# Reshaping a minibinder against an ArsR family regulator

The target is an ArsR family transcriptional regulator from the Rhizobium/Agrobacterium group, and the sequence used may be just one domain of it.

Target sequence: MIDIDASSTLLAAVANPHRLTIVLLLCERELCVTDIYEAIGLDQSAVSQHLRRLRDAGVVKTRKHMQLVFYRCENVAVKSLIDTLKELFPSLEPPRLRNEANIELRATVHGISAVRS

Starting minibinder, 92 residues: MSRRLRRFLRGFKRDARRNVREILRRHRKFDRRDLRRLLRLIFSFIDLFIAIIELEAERGVSEEEVERAAELASIAAKGLLISLLRRAEEEQ

Folding the sequences together gives this model.
């Protein structure tokens, strides 16, 4: 049986161009807030508000490690939705991350496992 | 995003929402609470496709590609609505 209220909450949370972009990023890897706002070009306050809305809806979760807060998407329904959307809209891709080497080093130091797509 | 494309998407959203309301209004078997919940789900689905179209428009895809994407979104929203109505009827 479809949970209408849970589905509406998830869809409403990702139904924004900026939040959808953030979810595209976090389905591929766990990132800290700095990595996210550098990738999408919004200021930190705007990104933090979007992340709060995604977290409150259960789309993303946080993890602290060594004074940094990392965001990840573990929600199976959201990941499945994103996979389906990519099949329907092949141009739907996350923006390119800046400083891939630094992000991978940070991932190693903080024990971040890659999020398989 | 151009002023013309923004106006097109606003009209598309308005028309899709109106059509969904009309279809649900004709199904008198649903009580008001269930109708509101179904409307919220379908409107959220429509808003998701509009968000996708806005992202594609920012990447400079042609107006023809945006119109095609909007047509696909309309077909998908109608399919979702019909599917939900069939499931609701089967549960009675």
């Amino acid at each position: 049986m479809i949970d209408i209220d849970a589905s509406s909450t998830l869809l409403a949370a990702v139904a924004n161009p900026h939040r959808l972009t953030i979810v595209l990023l976090l389905c591929e890897r766990e990132l800290c807030v700095t990595d996210i706002y550098e990738a999408i070009g919004l200021d930190q306050s705007a990104v933090s508000q979007h992340l709060r809305r995604l977290r409150d809806a259960g789309v993303v979760k946080t993890r602290k490690h060594m004074q940094l807060v990392f965001y990840r998407c573990e929600n199976v329904a959201v990941k499945s939705l994103i996979d389906t959307l990519k099949e329907l809209f092949p141009s739907l891709e996350p923006p390119r991350l800046r400083n891939e080497a630094n992000i991978e080093l940070r991932a190693t130091v903080h024990g971040i496992s890659a999020v398989r797509s | 995003m151009s002023r013309r494309l923004r106006r097109f998407l606003r009209g598309f959203k308005r028309d899709a929402r109106r059509n969904v309301r009309e279809i649900l209004r004709r199904h008198r078997k649903f009580d008001r609470r269930d109708l509101r919940r179904l409307l919220r789900l379908i409107f959220s689905f429509i808003d998701l496709f509009i968000a996708i179209i806005e992202l594609e428009a920012e990447r400079g895809v042609s107006e023809e590609e945006v119109e095609r994407a909007a047509e696909l979104a309309s077909i998908a929203a109608k399919g979702l609505l019909i599917s939900l109505l069939r499931r609701a009827e089967e549960e009675q």

The site combines the target's N-terminal region with a later helix and the loop after it. The binder's second helix runs along this surface, from target Ile4 and Asp5, past Leu11, Ala15 and Leu85, to Phe89 and Glu93.

All structures and outcomes here come from computation, and none is measured in an assay. Each round makes substitutions in the binder and compares the variant with the parent, the best design so far. Only an improved variant replaces the parent.

## Round 1: Leu38Ile/Phe45Gln/Leu48Arg/Phe49Leu

Next to the parent, this variant is predicted to bind far worse, and it has no reliable placement on the target. In the parent, binder Leu48 sits among target Val14, Ala15, Leu81 and Leu85, while Phe45 covers target Leu11. Putting a charge and a polar amide against these greasy surfaces is a likely cause, though all four changes arrive together.

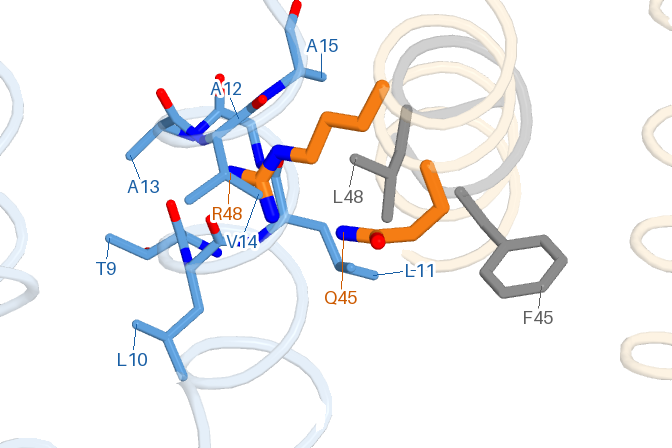
Leu48Arg and Phe45Gln, laid onto the parent's pose near target Leu11, Val14 and Ala15, with old side chains gray, new ones orange and target residues blue. Only one of the repeated predictions is pictured each time, with dashes for its possible hydrogen bonds; some don't hold up in repeat predictions, and the text doesn't count them.

## Round 2: Phe49Tyr/Ile52Met/Glu54Ile/Arg59Lys

Computed for this set: much weaker binding, with no dependable pose. Binder Phe49 and Ile52 both meet target Phe89 in the parent, Glu54 lies against target Pro17, and Arg59 hydrogen-bonds to the backbone of target Ser91 and Glu93. Lysine keeps the charge but may not reproduce arginine's spread of hydrogen bonds.

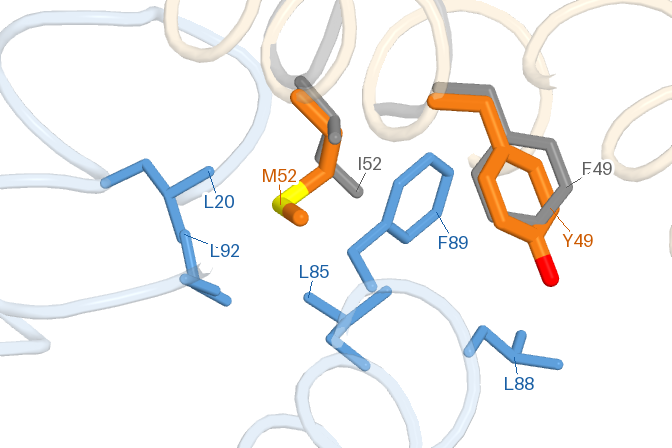
Ile52Met and Phe49Tyr near target Leu85, Leu88 and Phe89.

## Round 3: Arg40Ser/Phe45Gly/Leu48Asn/Ile52Val

Following these substitutions, the complex is predicted to be far less stable, and its arrangement is uncertain. Every replaced side chain touched the target, and every replacement is smaller. Stripping the cover from target Leu11 while making binder position 48 polar plausibly removes too much hydrophobic contact.

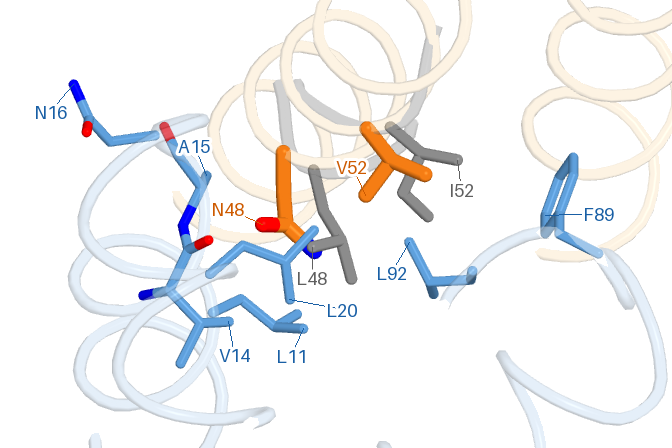
Leu48Asn and Ile52Val, laid onto the parent's pose near target Val14, Ala15 and Phe89.

## Round 4: Arg37Tyr/Asp47Phe/Leu48Tyr/Ile52Trp

The sequence containing these changes is predicted to bind much more loosely, without a trustworthy pose. Tyrosine cannot keep binder Arg37's salt bridge to target Asp5. Large rings at binder positions 48 and 52 may also crowd the surface around target Leu85.

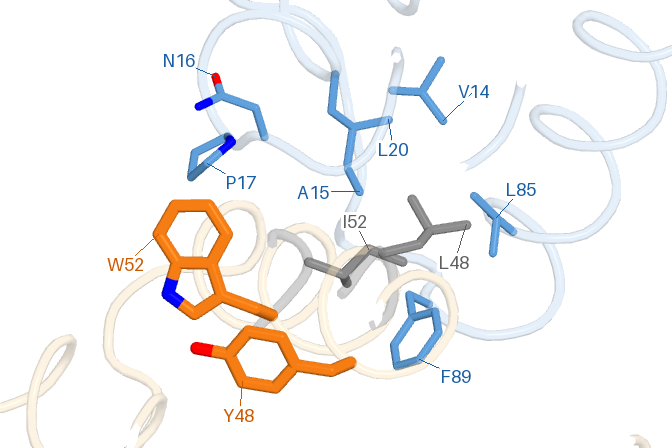
Leu48Tyr and Ile52Trp, laid onto the parent's pose near target Ala15, Leu85 and Phe89.

## Round 5: Glu56Asp/Glu91Lys

Against the parent, this pair is predicted to bind far worse, and no convincing pose emerges. Binder Glu56 hydrogen-bonds to target Ser91, which the shorter aspartate may not reach. The charge reversal is in the binder's third helix, at a residue that only grazes target Met1. These modest contacts do not readily explain so large a loss.

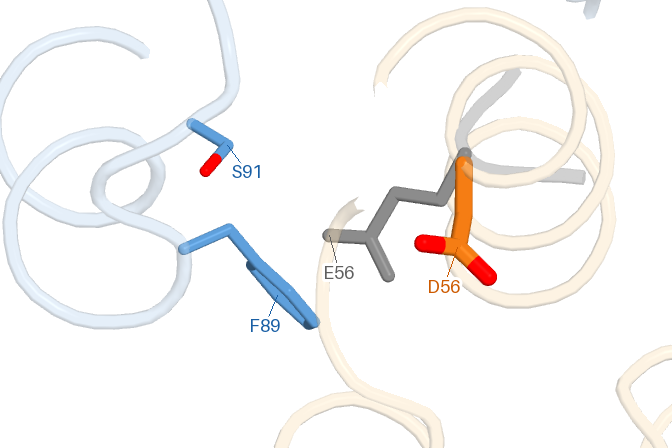
Glu56Asp beside target Phe89 and Ser91.

## Round 6: Phe45Leu/Ile52Leu/Glu56Leu/Arg87Leu

Computed for these four leucines: about the same binding, so the parent stays. Binder Leu52 reaches target Leu20 and Leu92, and Leu56 trades a hydrogen bond for contact with target Phe89 and Ser91. Meanwhile, binder Leu45 only skims target Leu11, Leu87 has no consistent partner, and positions 48 and 52 both lose target Leu85. Gains and losses may cancel.

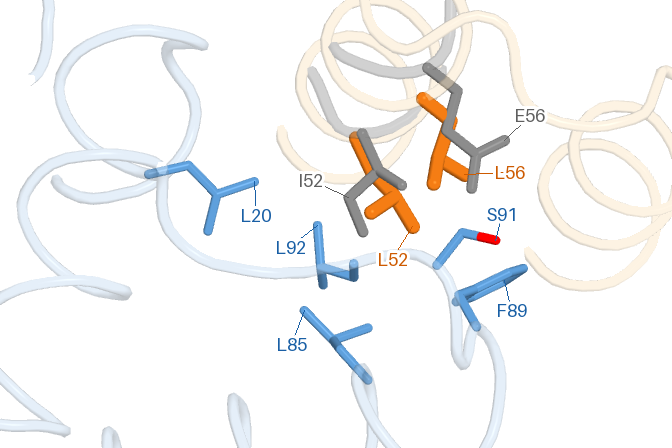
Ile52Leu and Glu56Leu near target Leu20, Phe89, Ser91 and Leu92.

## Round 7: Leu41His/Leu55Pro/Glu56Gln/Arg59Met

With these substitutions, the modelled complex is far less stable and has no well-defined pose. Histidine brings polarity where binder Leu41 meets target Ile4 and Ser7. Proline may distort the helix opposite target Pro17 and Leu20, and methionine cannot supply binder Arg59's hydrogen bonds.

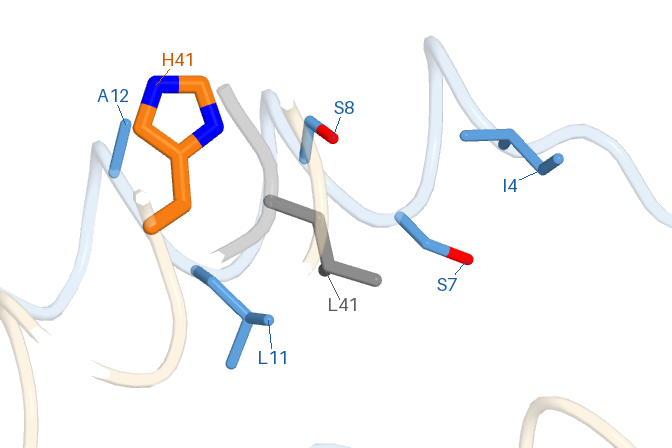
Leu41His beside target Ile4, Ser7 and Ser8.

## Round 8: Leu38Ile/Arg40Tyr

The sequence with this pair is predicted to bind more tightly and becomes the parent. Binder Tyr40 rests on target Ser8 as arginine did, and position 38 still only brushes target Ile4. The new contacts are elsewhere: binder Leu41 against target Ser8, Ser44 against target Ala12, and Arg59 against target Glu93. The helix may seat more snugly, but neither substitution can be credited alone.

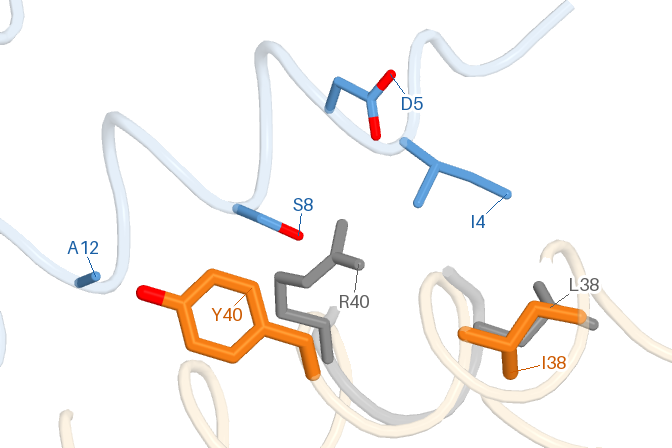
Arg40Tyr and Leu38Ile near target Ile4, Asp5 and Ser8.

## Round 9: Asp47Gln/Ile52Val

Relative to the new parent, this variant is predicted to bind worse. Binder position 47 stays at the fringe of target Ala15. Val52 keeps target Leu85 and Phe89 and adds Leu20 and Leu92, while binder Phe49 gains target Leu88 and Arg87 loses target Ile2. The contacts give no clear reason for the decline.

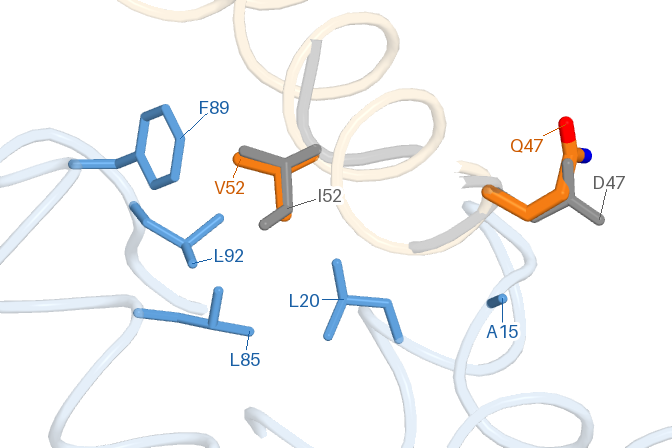
Ile52Val and Asp47Gln near target Ala15, Leu20, Leu85 and Phe89.

## Round 10: Leu48Gly/Arg59Gln

Computed for this pair: much weaker binding, with the placement left in doubt. Glycine leaves nothing to fill the hydrophobic patch at target Val14, Ala15, Leu81 and Leu85. Glutamine is shorter than arginine and uncharged, so it probably holds the target's Ser91 to Glu93 loop less well.

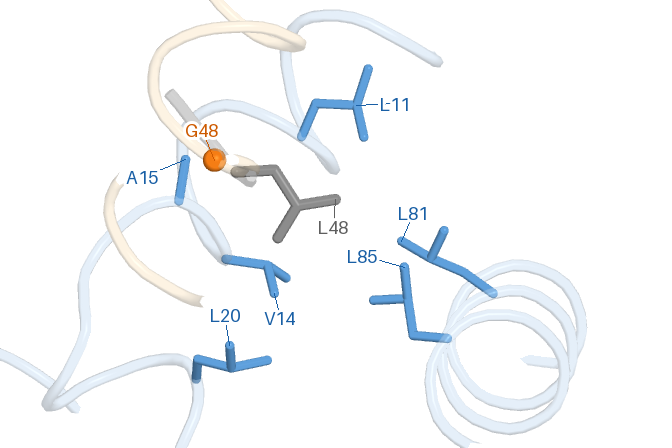
Leu48Gly, laid onto the parent's pose among target Val14, Ala15, Leu81 and Leu85.

## Round 11: Arg37Gln/Ile38Leu/Leu48Trp/Ala69Leu

After these changes, the complex is predicted to be far less stable, with no credible pose. The salt bridge to target Asp5 can no longer form. Tryptophan may overfill the space around binder position 48, and Leu69 adds bulk where alanine already met target Phe89.

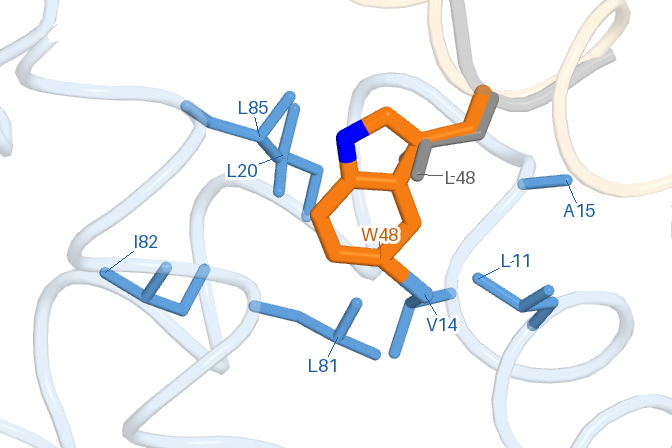
Leu48Trp among target Val14, Ala15, Leu81 and Leu85.

## Round 12: Ile52Ala/Arg87Gln

The sequence carrying this pair is predicted to bind more tightly and is the next parent. Binder Ala52 gives up target Leu85 but touches Phe89 and Leu92. Gln87 adds target Met1 and a hydrogen bond to the backbone of target Ile2.

Nearby, binder Phe49 gains target Leu88 and Ile53 gains target Phe89. Binder Arg37 also reaches target Ile4, while Ala51 and Glu54 lose contact with target Ala15 and Pro17, respectively. Alanine may let the helix settle toward target Phe89, although the new hydrogen bond could equally account for the gain.

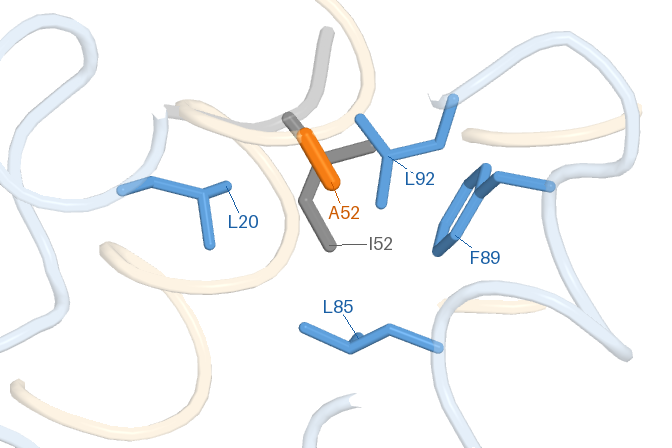
Ile52Ala near target Leu85, Phe89 and Leu92.

## Round 13: Leu48Tyr/Ala51Ser

Compared with the parent, this variant is predicted to bind far worse, and it adopts a different pose. Binder Leu48 had contacted target Val14, Ala15, Leu20, Leu81 and Leu85, whereas Tyr48 meets only target Ala12. Ser51 loses alanine's hold on target Asn16 and Pro17. The shift suggests that tyrosine does not fit the leucine's niche.

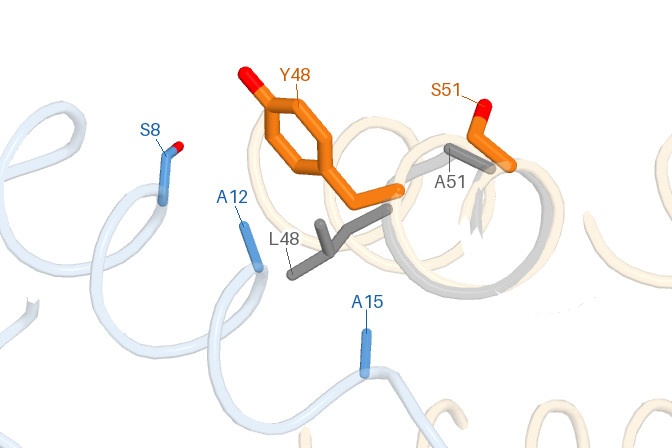
Leu48Tyr and Ala51Ser near target Ser8, Ala12 and Ala15, with the old binder laid onto the new pose.

## Round 14: Ser44His/Ala51Thr

Computed for this pair: essentially unaltered binding, and the parent is retained. Binder His44 adds target Ser8 to Leu11 and Ala12, and Thr51 adds target Leu20 to Asn16 and Pro17. However, binder Tyr40 and Leu41 both lose target Ser8. Positions 44 and 51 appear to have room for these larger side chains.

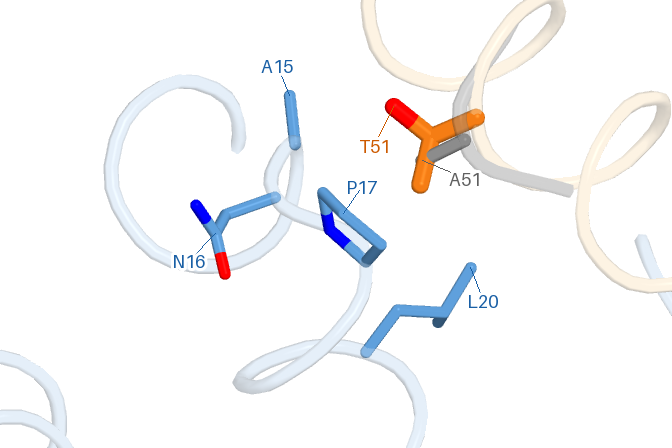
Ala51Thr beside target Asn16, Pro17 and Leu20.

## Round 15: Leu55Val/Val61Ala

Following these substitutions, the modelled complex is about equally stable, so neither is kept. Binder Val55 retains target Pro17 and Leu92 but loses Leu20, perhaps offset by binder Ala51 and Glu54 regaining target Ala15 and Pro17. Position 61, in a binder loop, remains marginal to target Ser91.

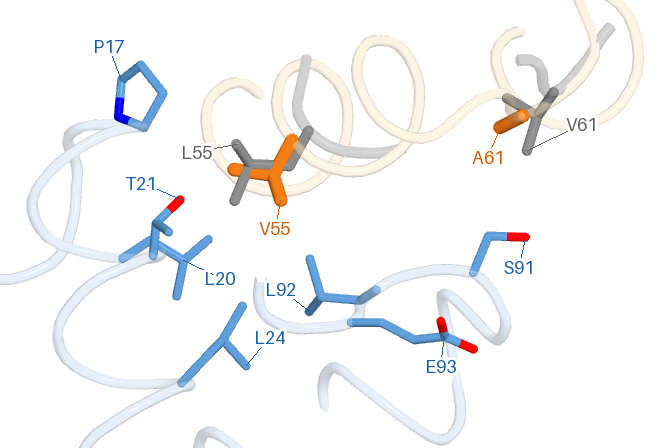
Leu55Val and Val61Ala near target Pro17, Leu20, Ser91 and Leu92.

## Round 16: Leu48Val/Glu56Tyr/Arg59Ser/Gln87Phe

The sequence containing this set is predicted to bind much more loosely. Binder Val48 picks up target Leu11 but loses Val14 and Leu20. Tyr56 spreads over target Phe89 through Leu92, yet the hydrogen bond to target Ser91 disappears. So do binder Arg59's salt bridge with target Glu93 and Gln87's hydrogen bond to target Ile2. The added aromatic surface apparently cannot replace these interactions.

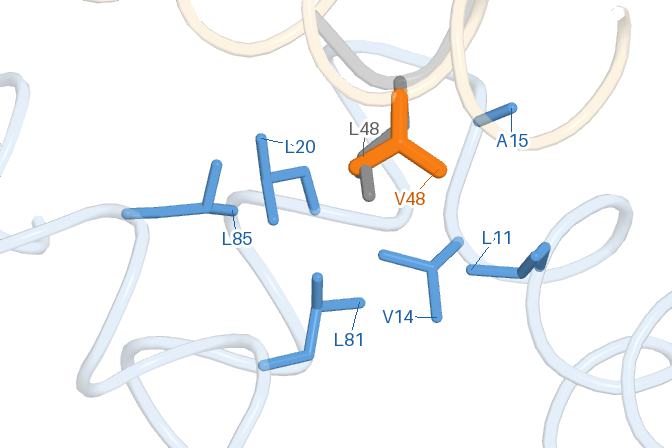
Leu48Val among target Leu11, Val14, Ala15, Leu20 and Leu85.

## Round 17: Ala52Gly/Val61Asn

Next to the parent, this variant is predicted to bind worse. Binder Ala52 rested against target Phe89 and Leu92, while glycine only grazes target Leu20 and Phe89. Asn61 is as peripheral as valine was. Losing alanine's methyl group and its helix-forming tendency is the likelier explanation.

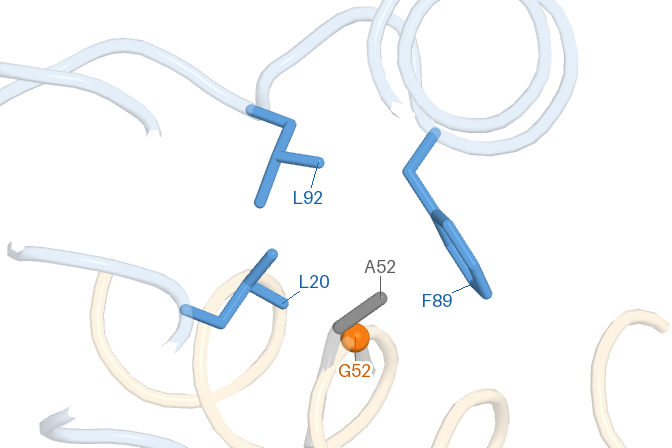
Ala52Gly near target Leu20, Phe89 and Leu92.

## Round 18: Ser44Leu/Phe49Leu/Leu55Ile/Glu90Ala

Computed for this set: tighter binding, making it the parent. Binder Leu44 places a hydrophobic side chain over target Ser8, Leu11 and Ala12. Ile55 leaves target Pro17, keeps Leu20 and Leu92, and reaches Thr21 and Leu24. Binder Leu49 holds target Phe89 but loses Leu88, and position 90 has no persistent contact before or after.

Wider nonpolar coverage from positions 44 and 55 is a plausible source of the gain. Phe49Leu also appeared in round 1, which suggests that its companions caused that loss.

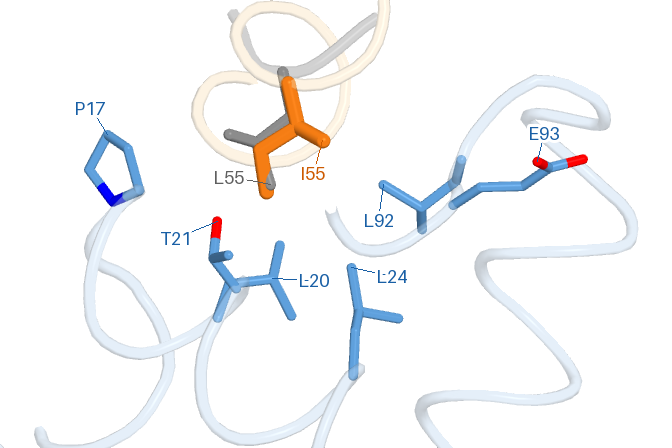
Leu55Ile among target Leu20, Thr21, Leu24 and Leu92.

## Round 19: Leu49Pro/Glu54Trp

With this pair, the complex is predicted to be far less stable. Binder Pro49 still meets target Phe89, and Trp54 contacts target Pro17 more fully than glutamate did. Yet binder Leu41 loses target Leu11, Ile55 loses target Thr21, and Gln87 loses packing against target Ile2. Such scattered losses would fit a proline disturbing the middle of the binding helix.

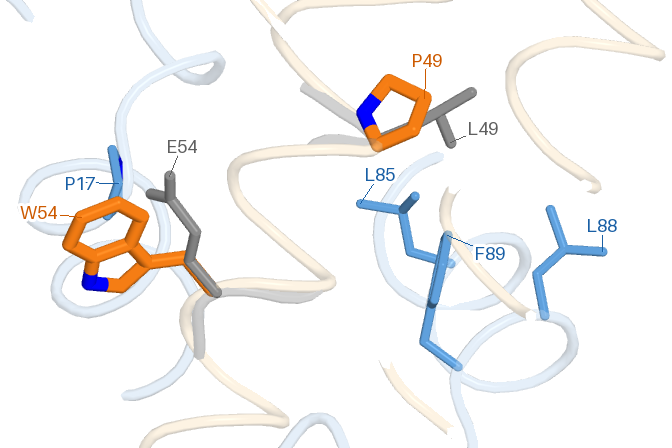
Leu49Pro and Glu54Trp near target Pro17 and Phe89.

## The resulting design

The best design comes from round 18 and carries Leu38Ile/Arg40Tyr/Ser44Leu/Phe49Leu/Ile52Ala/Leu55Ile/Arg87Gln/Glu90Ala. It is predicted to bind far better than the starting minibinder, with a confidently modelled interface.

Final sequence: MSRRLRRFLRGFKRDARRNVREILRRHRKFDRRDLRRILYLIFLFIDLLIAAIEIEAERGVSEEEVERAAELASIAAKGLLISLLRQAEAEQ

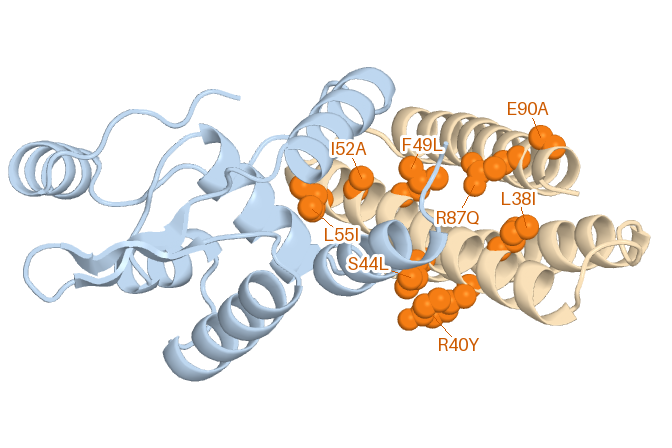
The whole final complex, with the target pale blue, the binder pale orange and side chains that differ from the start as orange spheres.

## What this target wants

The predictions favor an unbroken helix with a hydrophobic face centered on binder Leu48, which meets target Val14, Ala15, Leu20, Leu81 and Leu85. Every variant replacing it fares far worse, though always with other substitutions present. Binder Leu41, Leu44 and Phe45 cover target Leu11, with Tyr40 alongside at target Ser8. Leu49, Ala52, Ile53 and Ala69 surround target Phe89, and Ile55 extends to target Leu24 and Leu92. At position 52, alanine belongs to an improved design and leucine to an unchanged one, while variants with glycine, valine, methionine or tryptophan fall behind.

At the edges, the predictions favor polar partners: binder Arg37 for target Asp5, Arg59 for target Glu93, Glu56 for the backbone of target Ser91, and Gln87 for the backbone of target Ile2. Position 56 also accepts leucine in one combination.

The predictions argue against proline in the binding helix, against polar, aromatic or undersized residues at position 48, and against giving up Arg37 or Arg59. Because every round changes several residues, these preferences are inferences from combinations.